Side-chain swaps in a minibinder against FliJ

FliJ is a small helical protein of the bacterial flagellar export apparatus. The site considered here is largely helical, formed by the beginning of the chain and a stretch much later in the sequence, and it mixes aromatic, aliphatic and charged side chains.

The target sequence: MTKWAASLIRISNHEVETLQKRLAEITERRMAAEMRVTLLDAEAEAEAKNAEGDPSAGWYMIGYREGSKRRRADMLVQIEQCQQEEAGARDALSEAFENLKKYEHVAEQAKILAAKKMNAFEAAQMDELSIRRAAVGGR

The 78-residue starting binder: MSEETMDRLMALLERMLRSLTRADEAAEEAREEEEEREDPSSPEARARRRAARRGARRRRRARRLIRVMIDILLALFA

A model of the two together, with the target as the first chain:
Amino acid sequence: MTKWAASLIRISNHEVETLQKRLAEITERRMAAEMRVTLLDAEAEAEAKNAEGDPSAGWYMIGYREGSKRRRADMLVQIEQCQQEEAGARDALSEAFENLKKYEHVAEQAKILAAKKMNAFEAAQMDELSIRRAAVGGR
Amino acid sequence: MSEETMDRLMALLERMLRSLTRADEAAEEAREEEEEREDPSSPEARARRRAARRGARRRRRARRLIRVMIDILLALFA
Repeated sequence: MTKWAASLIRISNHEVETLQKRLAEITERRMAAEMRVTLLDAEAEAEAKNAEGDPSAGWYMIGYREGSKRRRADMLVQIEQCQQEEAGARDALSEAFENLKKYEHVAEQAKILAAKKMNAFEAAQMDELSIRRAAVGGR
Repeated sequence: MSEETMDRLMALLERMLRSLTRADEAAEEAREEEEEREDPSSPEARARRRAARRGARRRRRARRLIRVMIDILLALFA
């Protein structure tokens, strides 16, 4: 009885750990993309400021702004994809924790039941031995 | 249903679930090896990745089915 419950607990713990690792990896990707957006915005501000003092910067700034806008949009898409993956991983992790708690509860109830059965068996054997000793000794 | 029959069914389902877990570990190792290959954009690499995704979906469905069967047995056991 306890062997399969212990194995289910180990399997469920492994699943929890795997999902925690996957969630951490997705979160790292999202945070890296968010950092890139922040750095890109700072770069764009600096380039715009430099261009204010340079009449010959017109064509350069047109190409730069379009490239910057595209890179920013790509990062925002990546951030949204990571957010969706994070939500999915969190839901899967919640389910894995529910399974783990369920199997832990089952294992604990099985231990309690086994202890009750053993105590009842031992009490019954002691009663039987006492009856046999009384019958033999009294005769 | 006897307690012994219940234990045998639960042990069988546990072994199936453990086998799926080992298959997932092997698939993860294969995915890491695939990422190290020189040409990740080739048609052959794409085909291997599609096959791996199909296998992962099958194992996920099988795992869910096994968990449902475990839940049913546990409800009967209680």

All structures here were computed, and the effect of each swap was judged from a model of the complex, with nothing measured. Each step changed one binder residue in the working design, the best sequence up to that point, and was compared against it.

The first step, F77H, reduced predicted binding. Binder F77, near the end of the second helix, had no consistent contact with the target, yet with histidine there the model could not place the binder confidently. The contacts do not explain this loss.

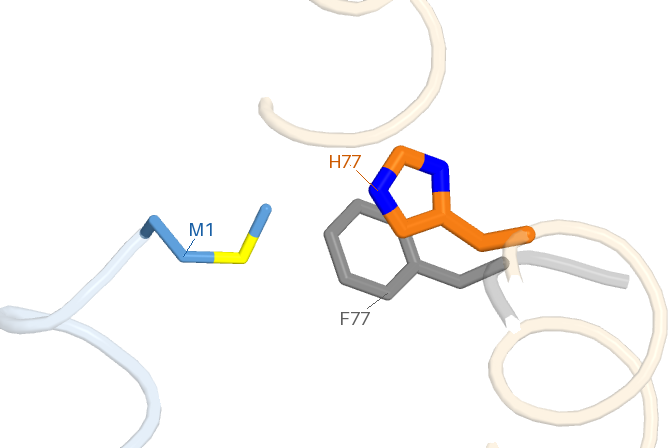
F77H near target M1, with the old side chain in gray, the new one in orange and target residues in blue. The close-ups each come from a single predicted structure, whose polar contacts are dashed; the text counts only contacts that most of the models share.

With D71L, predicted affinity decreased sharply. Binder D71, also on the second helix, had formed a salt bridge with target K102, and the leucine variant had no reliable pose. Leucine is similar to aspartate in shape but has no charge to offer a lysine, so the lost pairing is a likely cause.

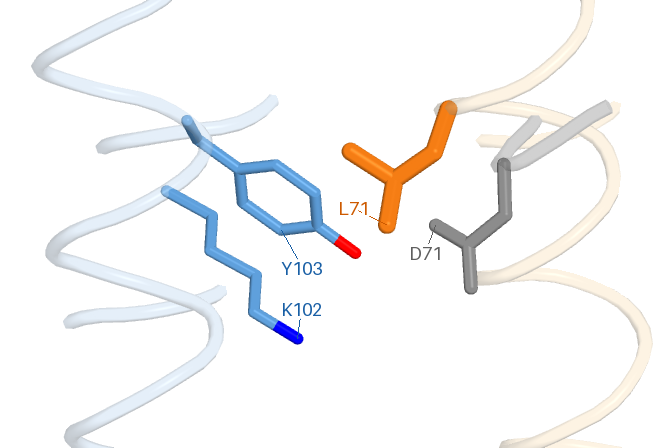
D71L beside target K102 and Y103.

M10F improved predicted binding. On the binder's first helix, methionine had rested against target W4, while phenylalanine reached both W4 and L8. A rigid aromatic ring plausibly covers this hydrophobic patch better than a flexible chain does. The pose shifted too: binder M6 met target W4, binder D7 moved its hydrogen bond to the backbone of W4 and touched target K3, and binder E14 let go of target S7. The gain may owe something to this rearrangement. M10F entered the working design.

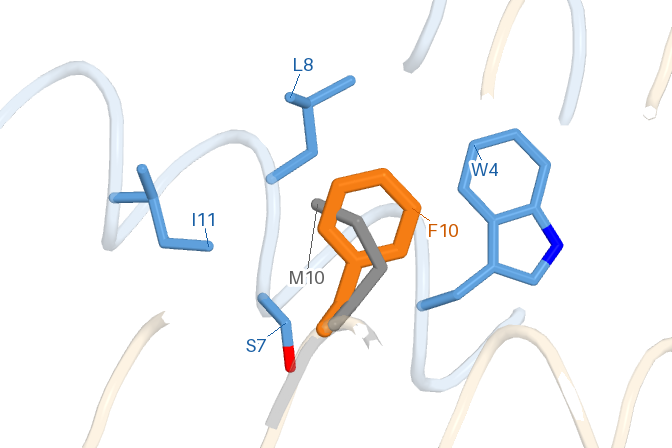
M10F with target W4, S7, L8 and I11, the old binder laid onto the new pose.

D7S was expected to hurt. Serine, one turn before binder F10, kept the hydrogen bond to the backbone of target W4 and lay against that residue, but lost aspartate's contact with target K3. The hydrogen bond alone was apparently not enough. A negative charge may be useful beside a lysine and the start of a helix, although no salt bridge was modelled.

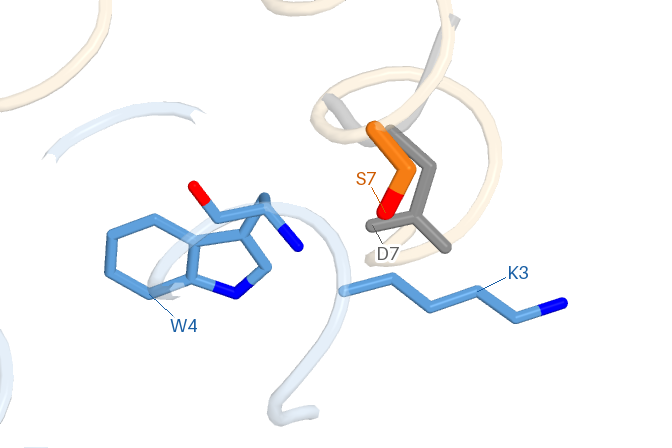
D7S beside target K3 and W4.

D7M was predicted to be severely damaging. Where aspartate had touched target K3 and bonded to the backbone of W4, methionine left the binder without a dependable placement. Its long, nonpolar side chain is a poor partner for an exposed backbone group, which may be why it fared worse than serine.

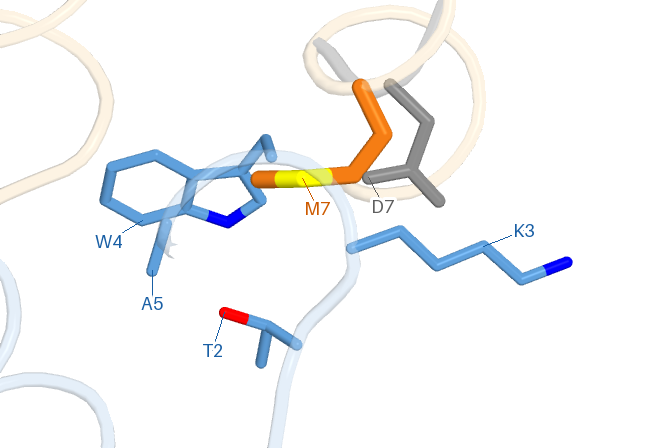
D7M with target T2, K3, W4 and A5, the variant laid onto the earlier design's pose.

L17T decreased predicted affinity. Leucine, in the middle of the binder's first helix, had sat against target I11 and H14. The variant docked differently, with threonine beside target W4 and L8. Threonine is branched close to the backbone and less comfortable in a helix, which may have contributed, but such a different pose makes the cause hard to assign.

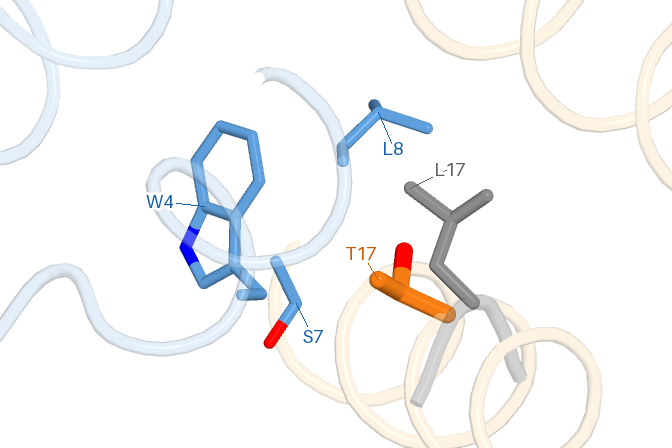
L17T with target W4, S7 and L8, the old binder laid onto the new pose.

Predicted binding fell steeply with L74R. From the binder's second helix, L74 had nestled among target W4, L8 and Y103, joining the two stretches of the site. With arginine, no convincing complex emerged. Burying a long, charged side chain in this hydrophobic cluster would probably be costly.

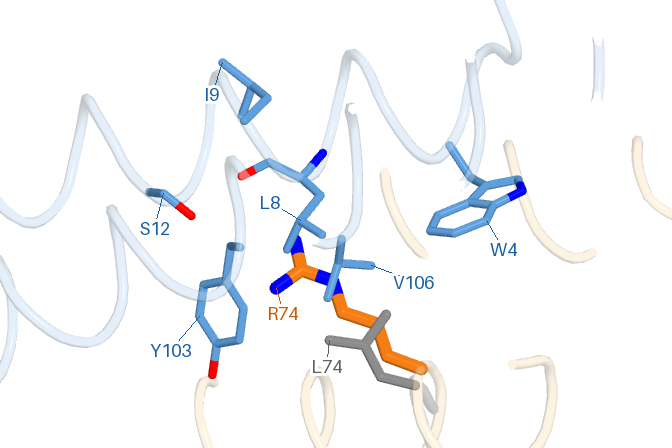
L74R with target W4, L8, I9, S12, Y103 and V106, the variant laid onto the earlier design's pose.

E14A reduced predicted binding. Binder E14 had lain along target R10 and I11 and formed a salt bridge with R10. Alanine could not keep that bridge and touched target L8 in a shifted pose. Hydrogen bonds appeared elsewhere, including one from binder R67 to target Y103, but the contacts of binder M6 with target W4 and binder D7 with target K3 disappeared. The glutamate may help hold the first helix in register.

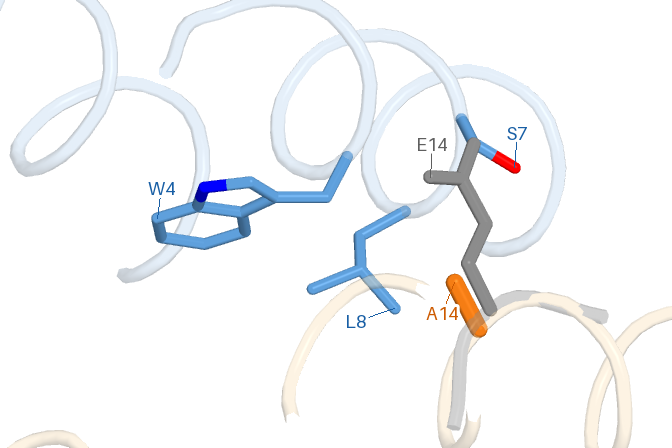
E14A with target W4, S7 and L8, the old binder laid onto the new pose.

E14Q caused a large decrease in predicted affinity. Glutamine keeps glutamate's size but cannot form the salt bridge to target R10, and the model settled on no trustworthy pose. Together with alanine, this suggests that the charge matters. Why the gentler substitution did more harm is not clear from the contacts.

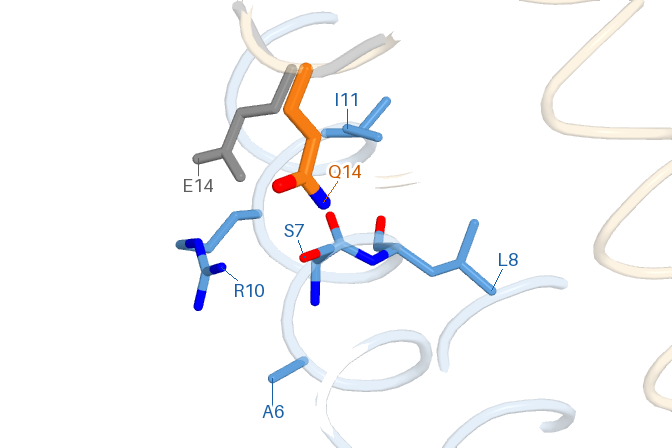
E14Q with target A6, S7, L8, R10 and I11, the variant laid onto the earlier design's pose.

F77P left predicted binding essentially unchanged. In the working design, binder F77 now touched target W4, whereas proline made no lasting contact. New interactions appeared elsewhere, including a salt bridge from binder E28 to target R29, and may have offset the loss. Proline disrupts helices, but so near the chain's end there is little left to disrupt. The swap was not kept.

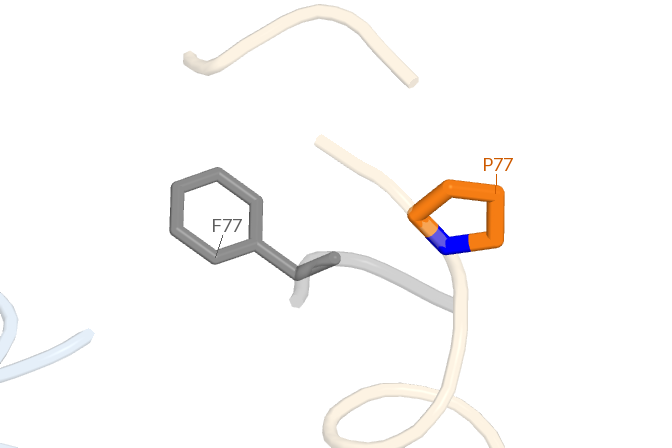
F77P, the old binder laid onto the new pose, with no target residue close enough to draw.

Predicted affinity increased with L17Y. Tyrosine retained leucine's contacts with target I11 and H14, extended to E15 and formed a hydrogen bond with it. A ring tipped with a hydroxyl seems well matched to a surface that passes from hydrophobic to polar. Binder F10 and E14 also engaged target S7, while binder T21 lost a hydrogen bond to target H14. L17Y joined M10F in the working design.

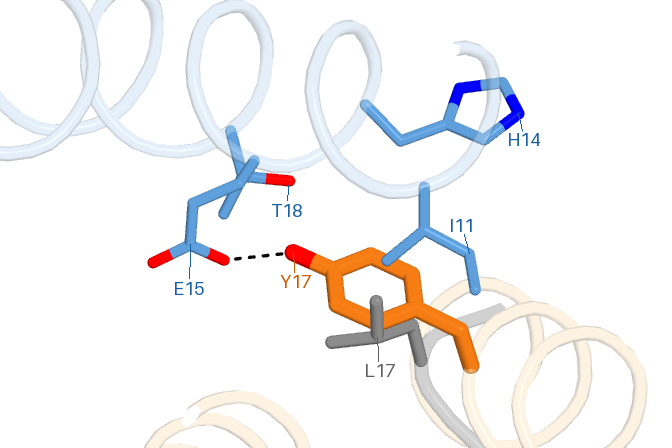
L17Y beside target I11, H14, E15 and T18.

F77L was predicted to be tolerated, with no clear gain. Leucine leaned on target W4 just as phenylalanine had, so this contact did not appear to need an aromatic ring. The working design kept F77.

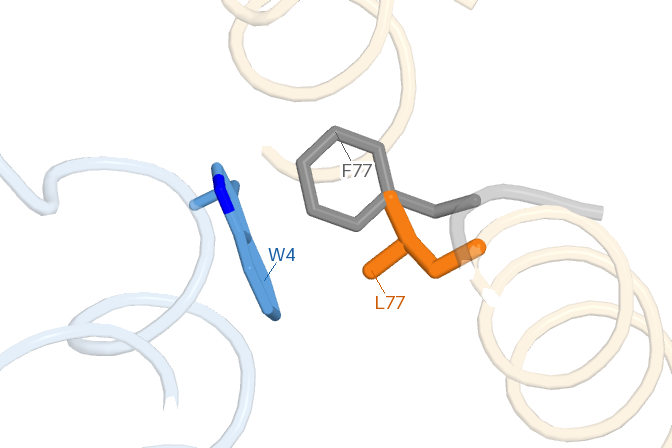
F77L beside target W4.

Y17S made little difference to predicted binding. Serine still touched target I11 and traded tyrosine's hydrogen bond to target E15 for one to H14. Farther away, binder R31 formed a salt bridge with target E25 and binder R63 a hydrogen bond with target T18, possibly compensating for the lost ring. Bulk was therefore not essential here, and a hydroxyl was no guarantee either, given threonine's result. The two favorable residues both made a hydrogen bond near target H14 and E15, which may be what counted. Tyrosine stayed.

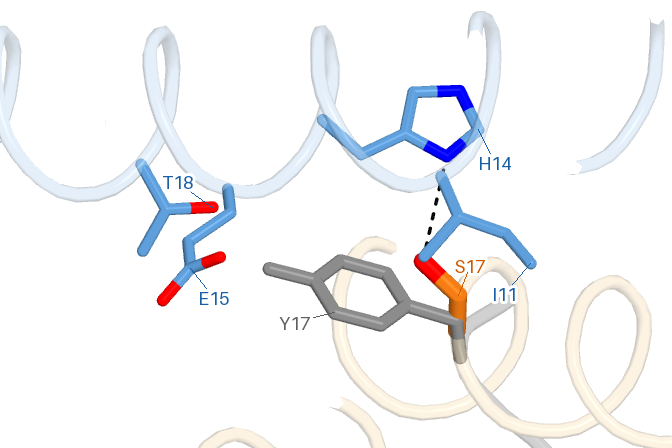
Y17S beside target I11, H14, E15 and T18.

D7I strongly reduced predicted binding. Aspartate had been touching target K3 and W4 while bonding to the W4 backbone, and with isoleucine the binder's position became uncertain. As with methionine, removing the polar group seems to have cost much more than shortening it to serine.

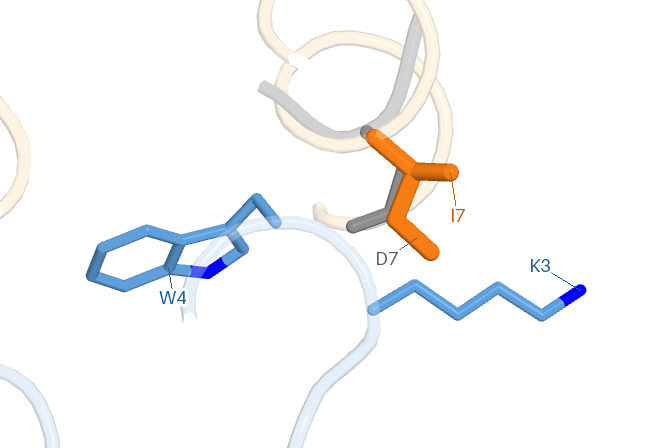
D7I with target K3 and W4, the variant laid onto the earlier design's pose.

R67F was predicted to be advantageous. Arginine, on the binder's second helix, had touched target Y103 and formed a salt bridge with target E15. Phenylalanine fitted against target I11, S12, E15 and Y103, probably filling the space between them more snugly. Target E15 found a new salt-bridge partner in binder R63, which may have made the arginine dispensable, and binder Y17 added hydrogen bonds to target T18 and the backbone of H14. R67F was carried forward.

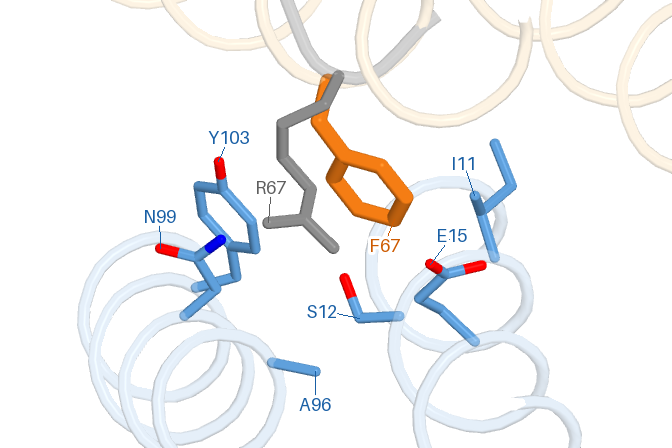
R67F with target I11, S12, E15, A96, N99 and Y103.

With E3D, predicted affinity stayed about level. Near the binder's N-terminus, glutamate had only grazed target T2 and W4, and the shorter aspartate just brushed W4. Keeping the charge at such a marginal position presumably changed little, and the swap was set aside.

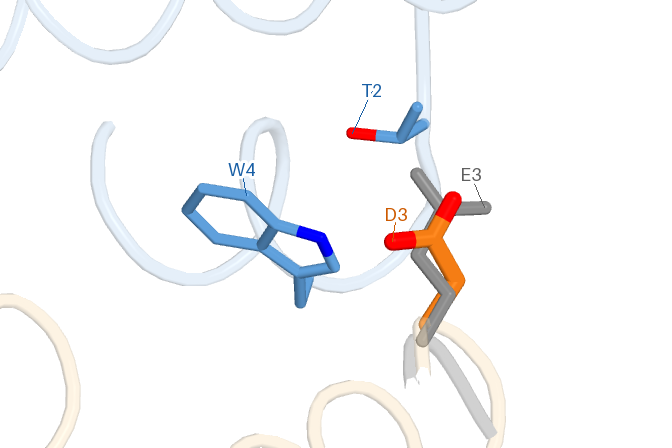
E3D near target T2 and W4.

L65A had no appreciable effect on predicted binding. Neither leucine nor alanine at this second-helix position kept in contact with the target, so there was little at the interface to gain or lose. The working design retained L65.

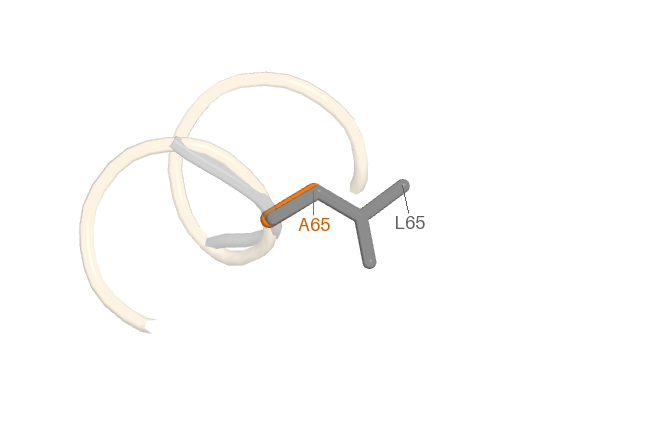
L65A, with no target residue close enough to draw.

The best design overall was M10F + L17Y + R67F, with a confidently modelled interface and greatly improved predicted binding over the start.

Its sequence: MSEETMDRLFALLERMYRSLTRADEAAEEAREEEEEREDPSSPEARARRRAARRGARRRRRARRLIFVMIDILLALFA

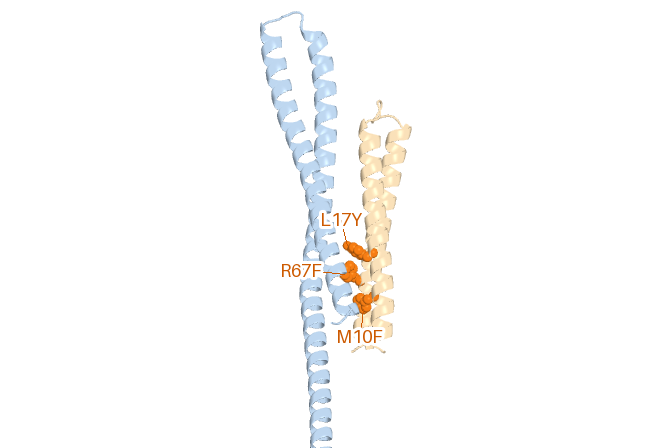
The final complex, with the target in pale blue, the binder in pale orange and side chains that differ from the start as orange spheres.

The predictions favor a binder that covers target W4, L8, I11 and Y103 with hydrophobic side chains from both helices. That means phenylalanine at binder positions 10 and 67 and leucine at 74, supported by the untested M6 and I70. At binder position 17, they favor a residue that can hydrogen bond near target H14 and E15, with tyrosine and serine performing similarly and threonine poorly.

Around that core, the predictions favor acids on the binder: D7 at the backbone of target W4, E14 opposite target R10 and D71 opposite target K102. They argue against neutralizing any of these, especially with a hydrophobic residue at 7 or 71, and against putting arginine into the core at 74. Binder positions 3, 65 and 77 look more forgiving, although histidine at 77 was predicted to hurt in the starting design.